# Designing a nanobody against ribosomal protein uL23

The target is bacterial large ribosomal subunit protein uL23.

Target sequence: MEARDILIRPLITERTTQLMAEGKYVFVVAKAANKIEIAKAVAEVFKVKVDKVNTVNVLGKTKRMGRTSGKRPDYKKAIVKLAAGESIEFFEA

Starting nanobody, numbered sequentially: QLQLVESGGGLVQAGGSMRLSCAASRNGDIPAYGWHRQAPGKQRELVAKIILDEIDYADSVKGRFTISRDNTKNTVYLQMNSLKVEDTAVYYCAAVVDEPWRYYWGQGTQVTVSS

This is the structural model for those sequences.
């Protein structure tokens, strides 16, 4: 599985943005990706050393929208702790 | 599609101040903006970023530059004080959209600091 297939998008919220100061970065990842694959993908894409990865499977919520309803897809998030002194710069192309 | 348009650049004396603006088009919420610069013969460098409410600066501009945003106008600003000749560069606005994961860049605005 290629790194670009593993890392779907960064998860950017008030809470996850605060985690960046602790060297922790949160991504939506492929559901089939394991912690080792996620760590490798982050290290390859961002040229950083990864200390630890935790994953959480998040259940999709049912939403009513007018006369219809739908369930958002389940997704997997990864909380990636970088080695001391490392950081991810999203603005580096 | 998102477009970024910078304005506010120009010529300024060393020690002076200047404010750059970057207007984004109206294509959804933008969680993150950055200001980059590229001096002649140098690589482009990030000078300031704002991710939601979290702000960070390059060491070379800390205490002199201030990034801010106005979400009602989809605009990000860079206030530059105590300008030095070394701050001369083309300044680029950048945005990161997280869904879908996309990077957007403005065309740049020239800032020239004369001694």
């Amino acid at each position: 599985m290629e790194a670009r297939d593993i890392l779907i998008r960064p998860l950017i919220t008030e809470r996850t943005t605060q985690l960046m100061a602790e060297g922790k970065y949160v991504f939506v990842v492929a559901k089939a990706a394991n912690k080792i694959e996620i760590a490798k993908a982050v290290a390859e894409v961002f040229k950083v050393k990864v200390d630890k990865v935790n994953t959480v499977n998040v259940l999709g919520k049912t939403k009513r929208m007018g006369r219809t309803s739908g369930k958002r897809p389940d997704y997997k998030k990864a909380i990636v702790k970088l080695a001391a002194g490392e950081s991810i710069e999203f603005f580096e192309a | 599609q998102l477009q970024l348009v910078e304005s506010g650049g120009g010529l300024v004396q060393a020690g002076g101040s200047m404010r750059l603006s970057c207007a984004a088009s109206r294509n959804g919420d933008i969680p993150a903006y950055g200001w980059h610069r590229q001096a002649p013969g140098k690589q482009r460098e990030l000078v300031a970023k704002i991710i939601l409410d979290e702000i960070d600066y390059a060491d070379s501009v800390k205490g002199r530059f201030t990034i801010s945003r106005d979400n009602t106008k989809n605009t990000v600003y860079l206030q530059m004080n105590s300008l030095k000749v070394e701050d001369t560069a083309v300044y680029y606005c950048a945005a990161v959209v997280d869904e879908p994961w996309r990077y957007y860049w403005g065309q740049g605005t020239q800032v020239t600091v004369s001694s």

The structures and binding effects below may be plausible, but all are computed rather than measured.

## Round 1

The binder's edits are K to H at position 49 (CDR2) and Y to W at position 103 (CDR3). Of the starting design and this variant, the better predicted binder is the starting design, by far. K49 forms a salt bridge with target E89, and Y103 hydrogen-bonds to the backbone of target F90. The variant cannot be placed reliably on the target. Histidine, shorter and mostly neutral, probably forfeits the bridge, but either edit could be responsible.

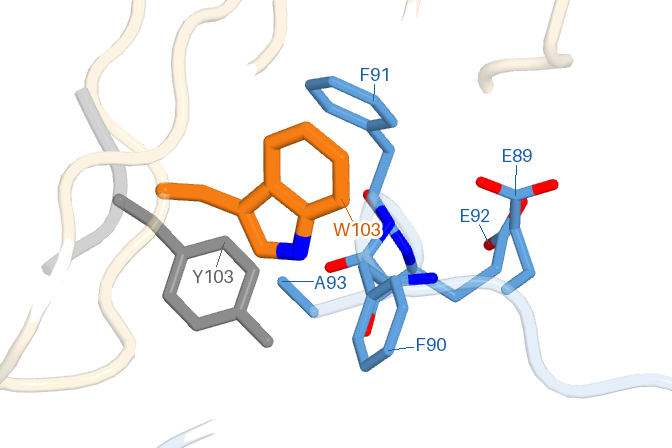
Y to W at position 103 near target F90 and F91, with the old side chain gray, the new one orange and target residues blue. Dashes in these pictures mark polar contacts in a single prediction; the text follows the consensus of the predictions, so the two can differ.

## Round 2

Next come P to T at position 31 (CDR1) and I to P at position 51 (CDR2). Predicted affinity stands far below that of the running best, still the starting design. P31 rests against target I12 and I51 against target T17, while the variant has no trustworthy pose. Removing one proline and adding another may reshape both loops, though their effects can't be separated.

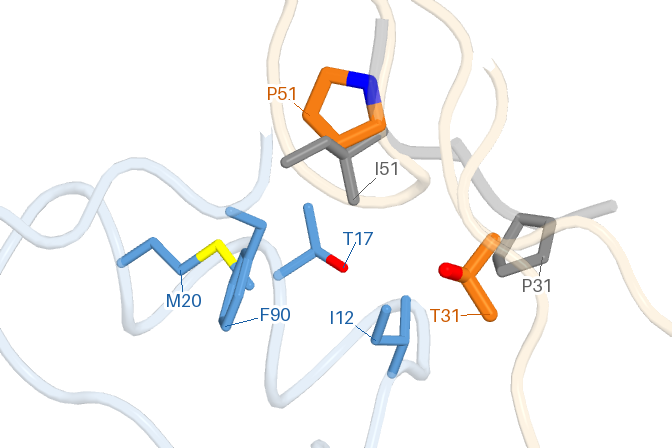
P to T at position 31 and I to P at position 51, with target I12, T17 and M20.

## Round 3

Grafting G to W at position 34 (CDR1) onto the running best greatly loosens its predicted grip. G34 only grazes target F91, and no convincing complex emerges with tryptophan. There is probably too little room for so large a ring.

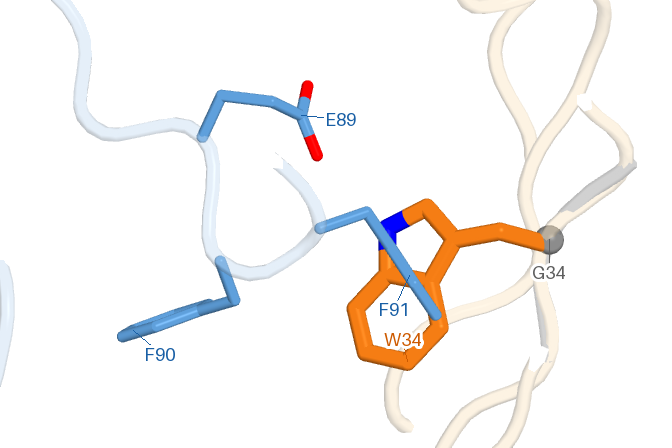
G to W at position 34, beside target E89, F90 and F91.

## Round 4

The edit is E to D at position 99 (CDR3). Of the two designs, the better predicted binder is the variant, which becomes the running best. E99 lies against target R9, and D99 keeps that contact while adding a salt bridge. Both residues are acidic, so the shorter side chain probably just positions its carboxylate better for the arginine.

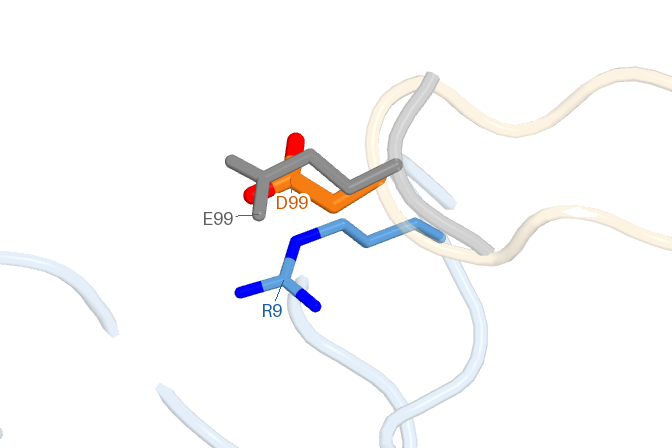
E to D at position 99, beside target R9.

## Round 5

After W to F at position 101 (CDR3), computed affinity stands far below that of the running best. W101 nestles among target L7, I8, R9, P10 and F46, whereas the variant finds no dependable pose. Being aromatic is apparently insufficient, and the broader indole may be needed to cover this largely nonpolar patch.

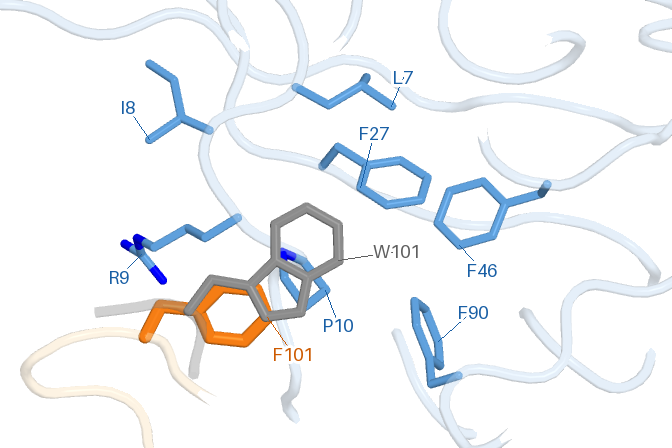
W to F at position 101, among target L7, I8, R9, P10 and F46.

## Round 6

Adding Y to M at position 33 (CDR1) together with W to F at position 101 sharply loosens the modelled grip. Y33 only brushes target F91, while W101 makes the broad contact just described. The variant's placement is uncertain. Since F101 is already very costly alone, all this shows is that methionine does not rescue it.

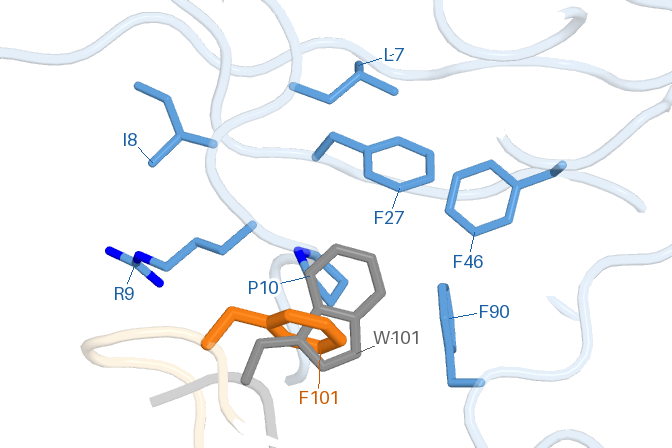
W to F at position 101, with target P10, F27, F46 and F90.

## Round 7

This round tries A to D at position 94, at the base of CDR3. Between the running best and the variant, the running best is predicted to bind far better. A94 sits against target F91, and the variant yields no reliable complex. A carboxylate beside that ring would probably shed water without gaining a charged partner.

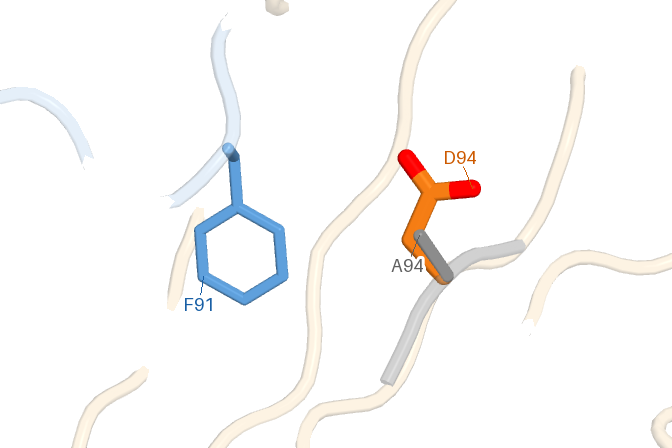
A to D at position 94, beside target F91.

## Round 8

With P to Y at position 31, expected affinity falls far below that of the running best. P31 touches target I12, but tyrosine's contacts cannot be assigned with confidence. Both variants replacing this proline fare badly, which hints that its compact ring or backbone restraint matters.

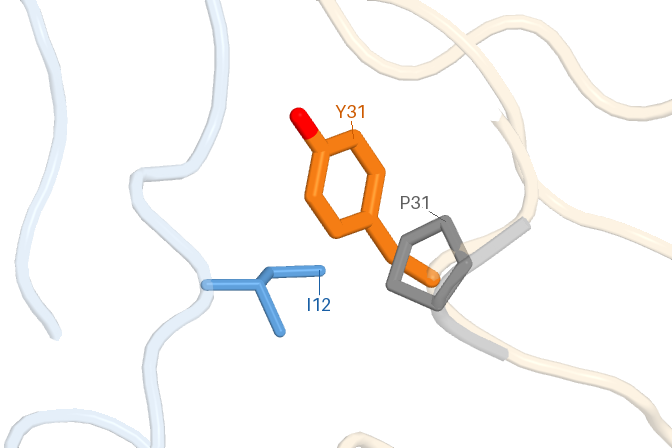
P to Y at position 31, beside target I12.

## Round 9

Grafting Y to M at position 33 alone onto the running best loosens its predicted grip. Either residue merely skims target F91, so the direct contact explains little. Elsewhere, binder H36 loses its hydrogen bond to the backbone of target F91, and binder L46 leaves target E89 and F91. Binder D98 gains contact with target P10 and a hydrogen bond to the backbone of target I12, apparently too little to compensate. Y33 may support the interface indirectly.

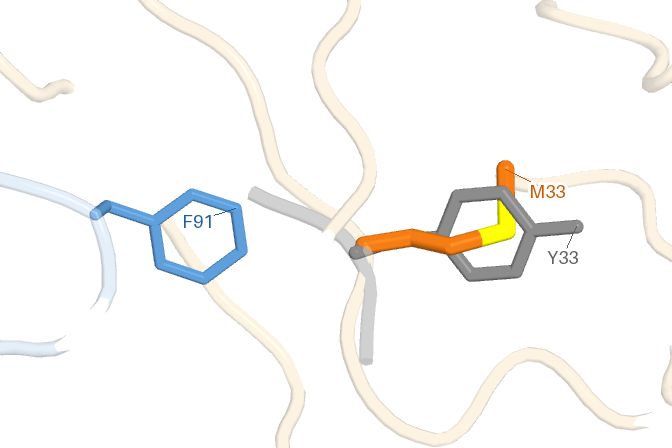
Y to M at position 33, beside target F91.

## Round 10

Here Y to M at position 33 is paired with D to Q at position 98 (CDR3). Of the two designs, the running best is by far the better predicted binder. D98 lies against target I12, and the variant has no well-defined pose. The drop exceeds that of M33 alone, suggesting that glutamine adds a cost in this background, perhaps by disrupting the hydrogen bond D98 makes in round 9.

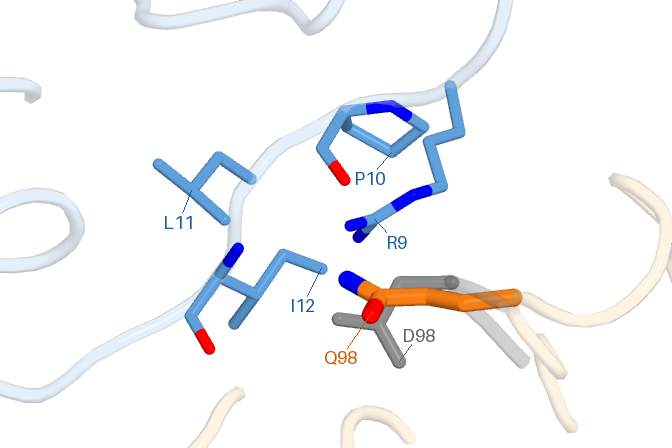
D to Q at position 98, near target R9, P10, L11 and I12.

## Round 11

Predicted affinity after K to N at position 49 stands far below that of the running best. K49 pairs with target E89 and leans on target F91, while the variant cannot be positioned confidently. Asparagine, like the histidine of round 1, lacks lysine's reach and dependable positive charge, so a lost salt bridge is a likely cause.

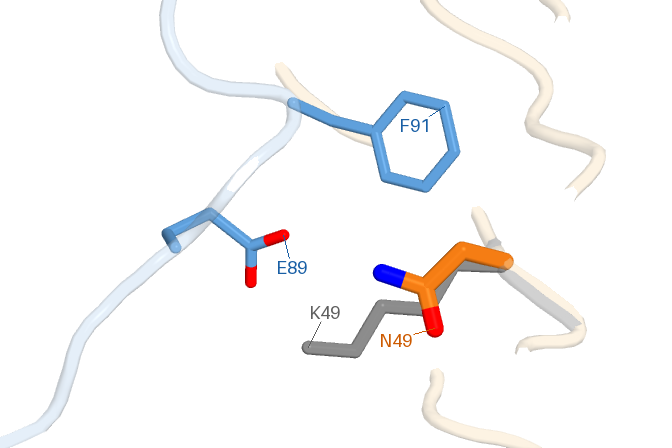
K to N at position 49, with target E89 and F91.

## Round 12

Putting Y to S at position 103 into the running best improves its predicted grip, and the edit is kept alongside D99. Y103 contacts target F90 and hydrogen-bonds to its backbone, whereas S103 does both with target F91. Binder V96 now reaches target F90, binder W105 meets target F91, and binder R44 forms a salt bridge with target E92. Some packing against target E89 is lost, as is binder H36's hydrogen bond. The smaller side chain may let the target's tail settle more favorably.

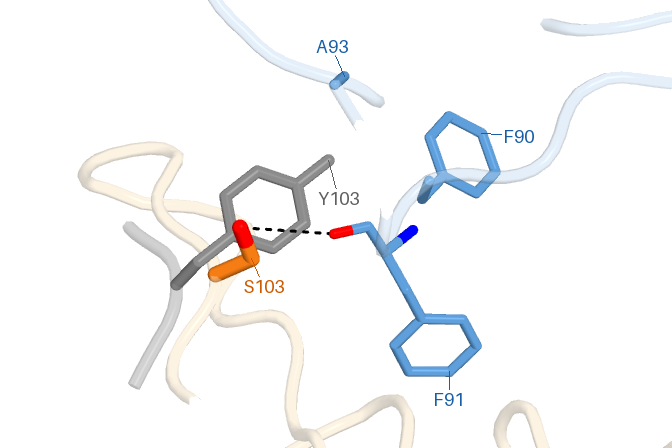
Y to S at position 103, with target F90, F91 and A93.

## Round 13

The edit is A to L at position 94. Of the running best and this variant, the running best is the much stronger predicted binder. Leucine still touches target F91, and binder I51 now does too. However, binder R44, V96 and W101 lose their contacts with target E92, F90 and L7, respectively. With aspartate also faring badly here, the likely lesson is that this position needs a small residue.

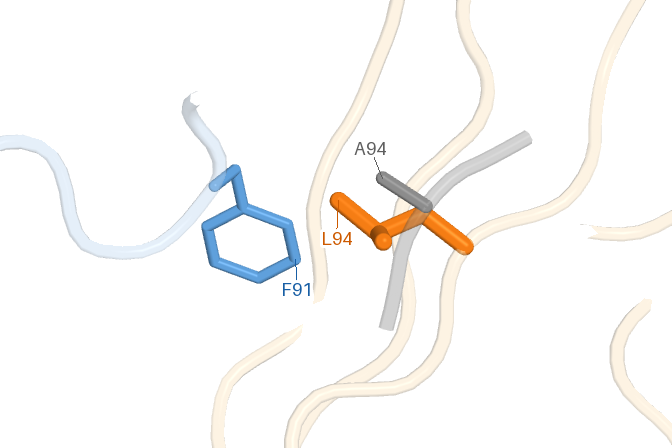
A to L at position 94, beside target F91.

## Round 14

After A to I at position 32 (CDR1) and D to K at position 53 (CDR2), modelled affinity stands above that of the running best, and both edits carry forward. A32 touches only target F91, while the larger I32 also reaches target F90. D53 holds a negative charge near target E14, and K53 turns that likely repulsion into a salt bridge. Binder L52 gains contact with target E14, and binder S103 with target E92, although binder R44 loses its bridge and binder D98 leaves target I12. Both edits make chemical sense, but neither is tested alone.

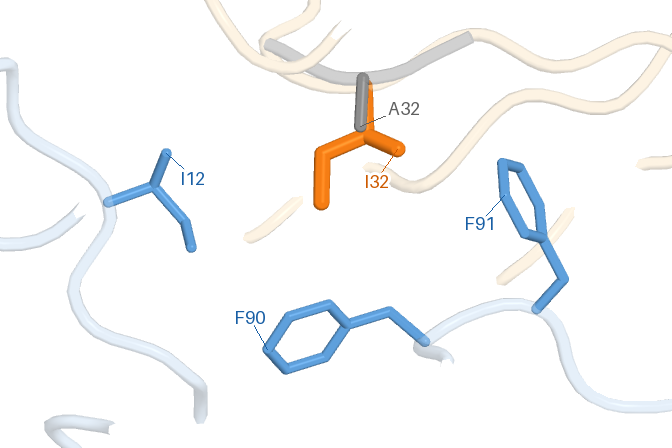
A to I at position 32, with target I12, F90 and F91.

## Round 15

Grafting W to V at position 101 onto the running best greatly weakens its computed hold. Valine retains target R9 and P10 but no longer reaches target L7, I8 or F46. Binder D99 also loses its salt bridge to target R9, suggesting that tryptophan both fills the patch and steadies the surrounding loop.

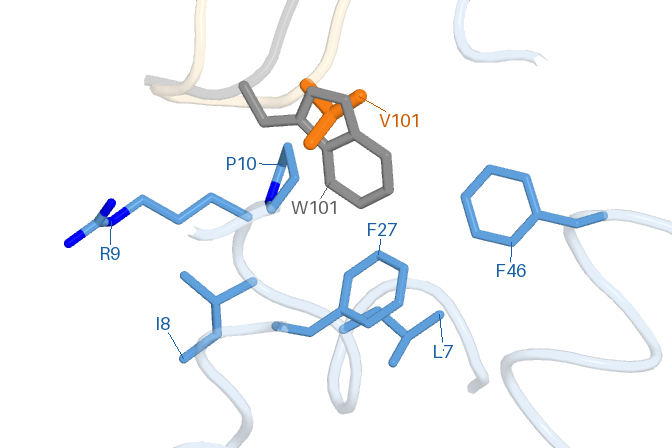
W to V at position 101, among target L7, I8, R9, P10 and F46.

## Round 16

The edits are I to T at position 51 and W to P at position 101. Of the two designs, the running best is predicted to bind far better. I51 contacts target T17 and W101 covers the patch around target P10, but the variant gives no credible pose. Losing tryptophan could account for the drop, so threonine's contribution is unknown.

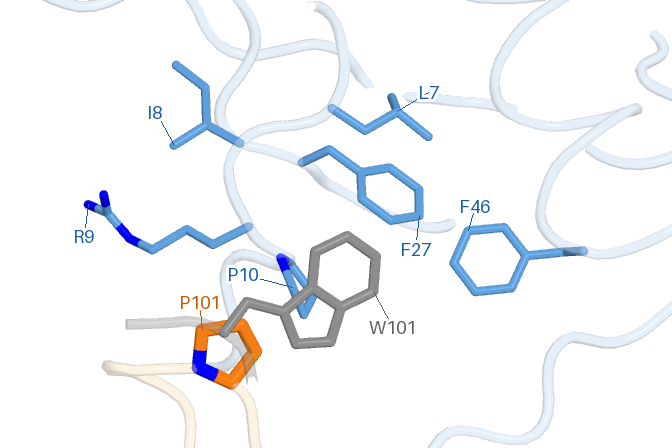
W to P at position 101, among target L7, I8, R9, P10 and F46.

## What this target wants

The best design comes from round 14 and is predicted to bind far better than the start, carrying I32, K53, D99 and S103.

Final sequence: QLQLVESGGGLVQAGGSMRLSCAASRNGDIPIYGWHRQAPGKQRELVAKIILKEIDYADSVKGRFTISRDNTKNTVYLQMNSLKVEDTAVYYCAAVVDDPWRSYWGQGTQVTVSS

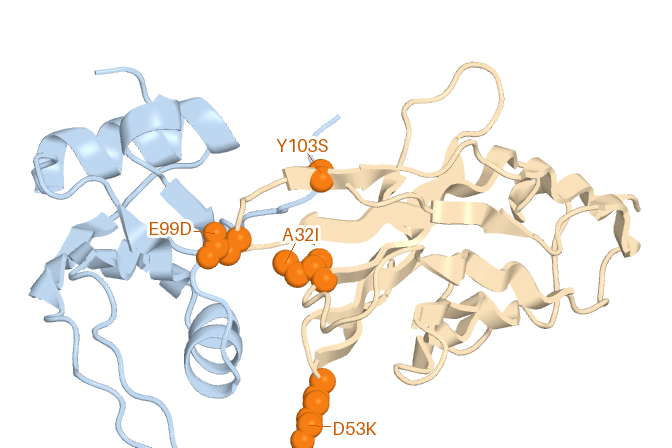
The final complex, with the target pale blue, the binder pale orange and side chains that differ from the start as orange spheres.

The predictions favor a snug, mostly nonpolar seat for target F90 and F91, formed by binder I32, H36, L46, A94, V96 and W105. Beside it, they prefer a small serine at binder position 103, hydrogen-bonding to the backbone of the target's tail. A second anchor, binder W101, spans target L7 to P10 and F46, while binder P31 and L52 cover target I12.

Around these patches, the predictions favor complementary charges: binder K49 for target E89, binder D99 for target R9, and probably binder K53 for target E14. In the binder, they argue against shrinking W101, replacing P31 or Y33, removing the charge at position 49, crowding position 34, or putting bulk or negative charge at position 94.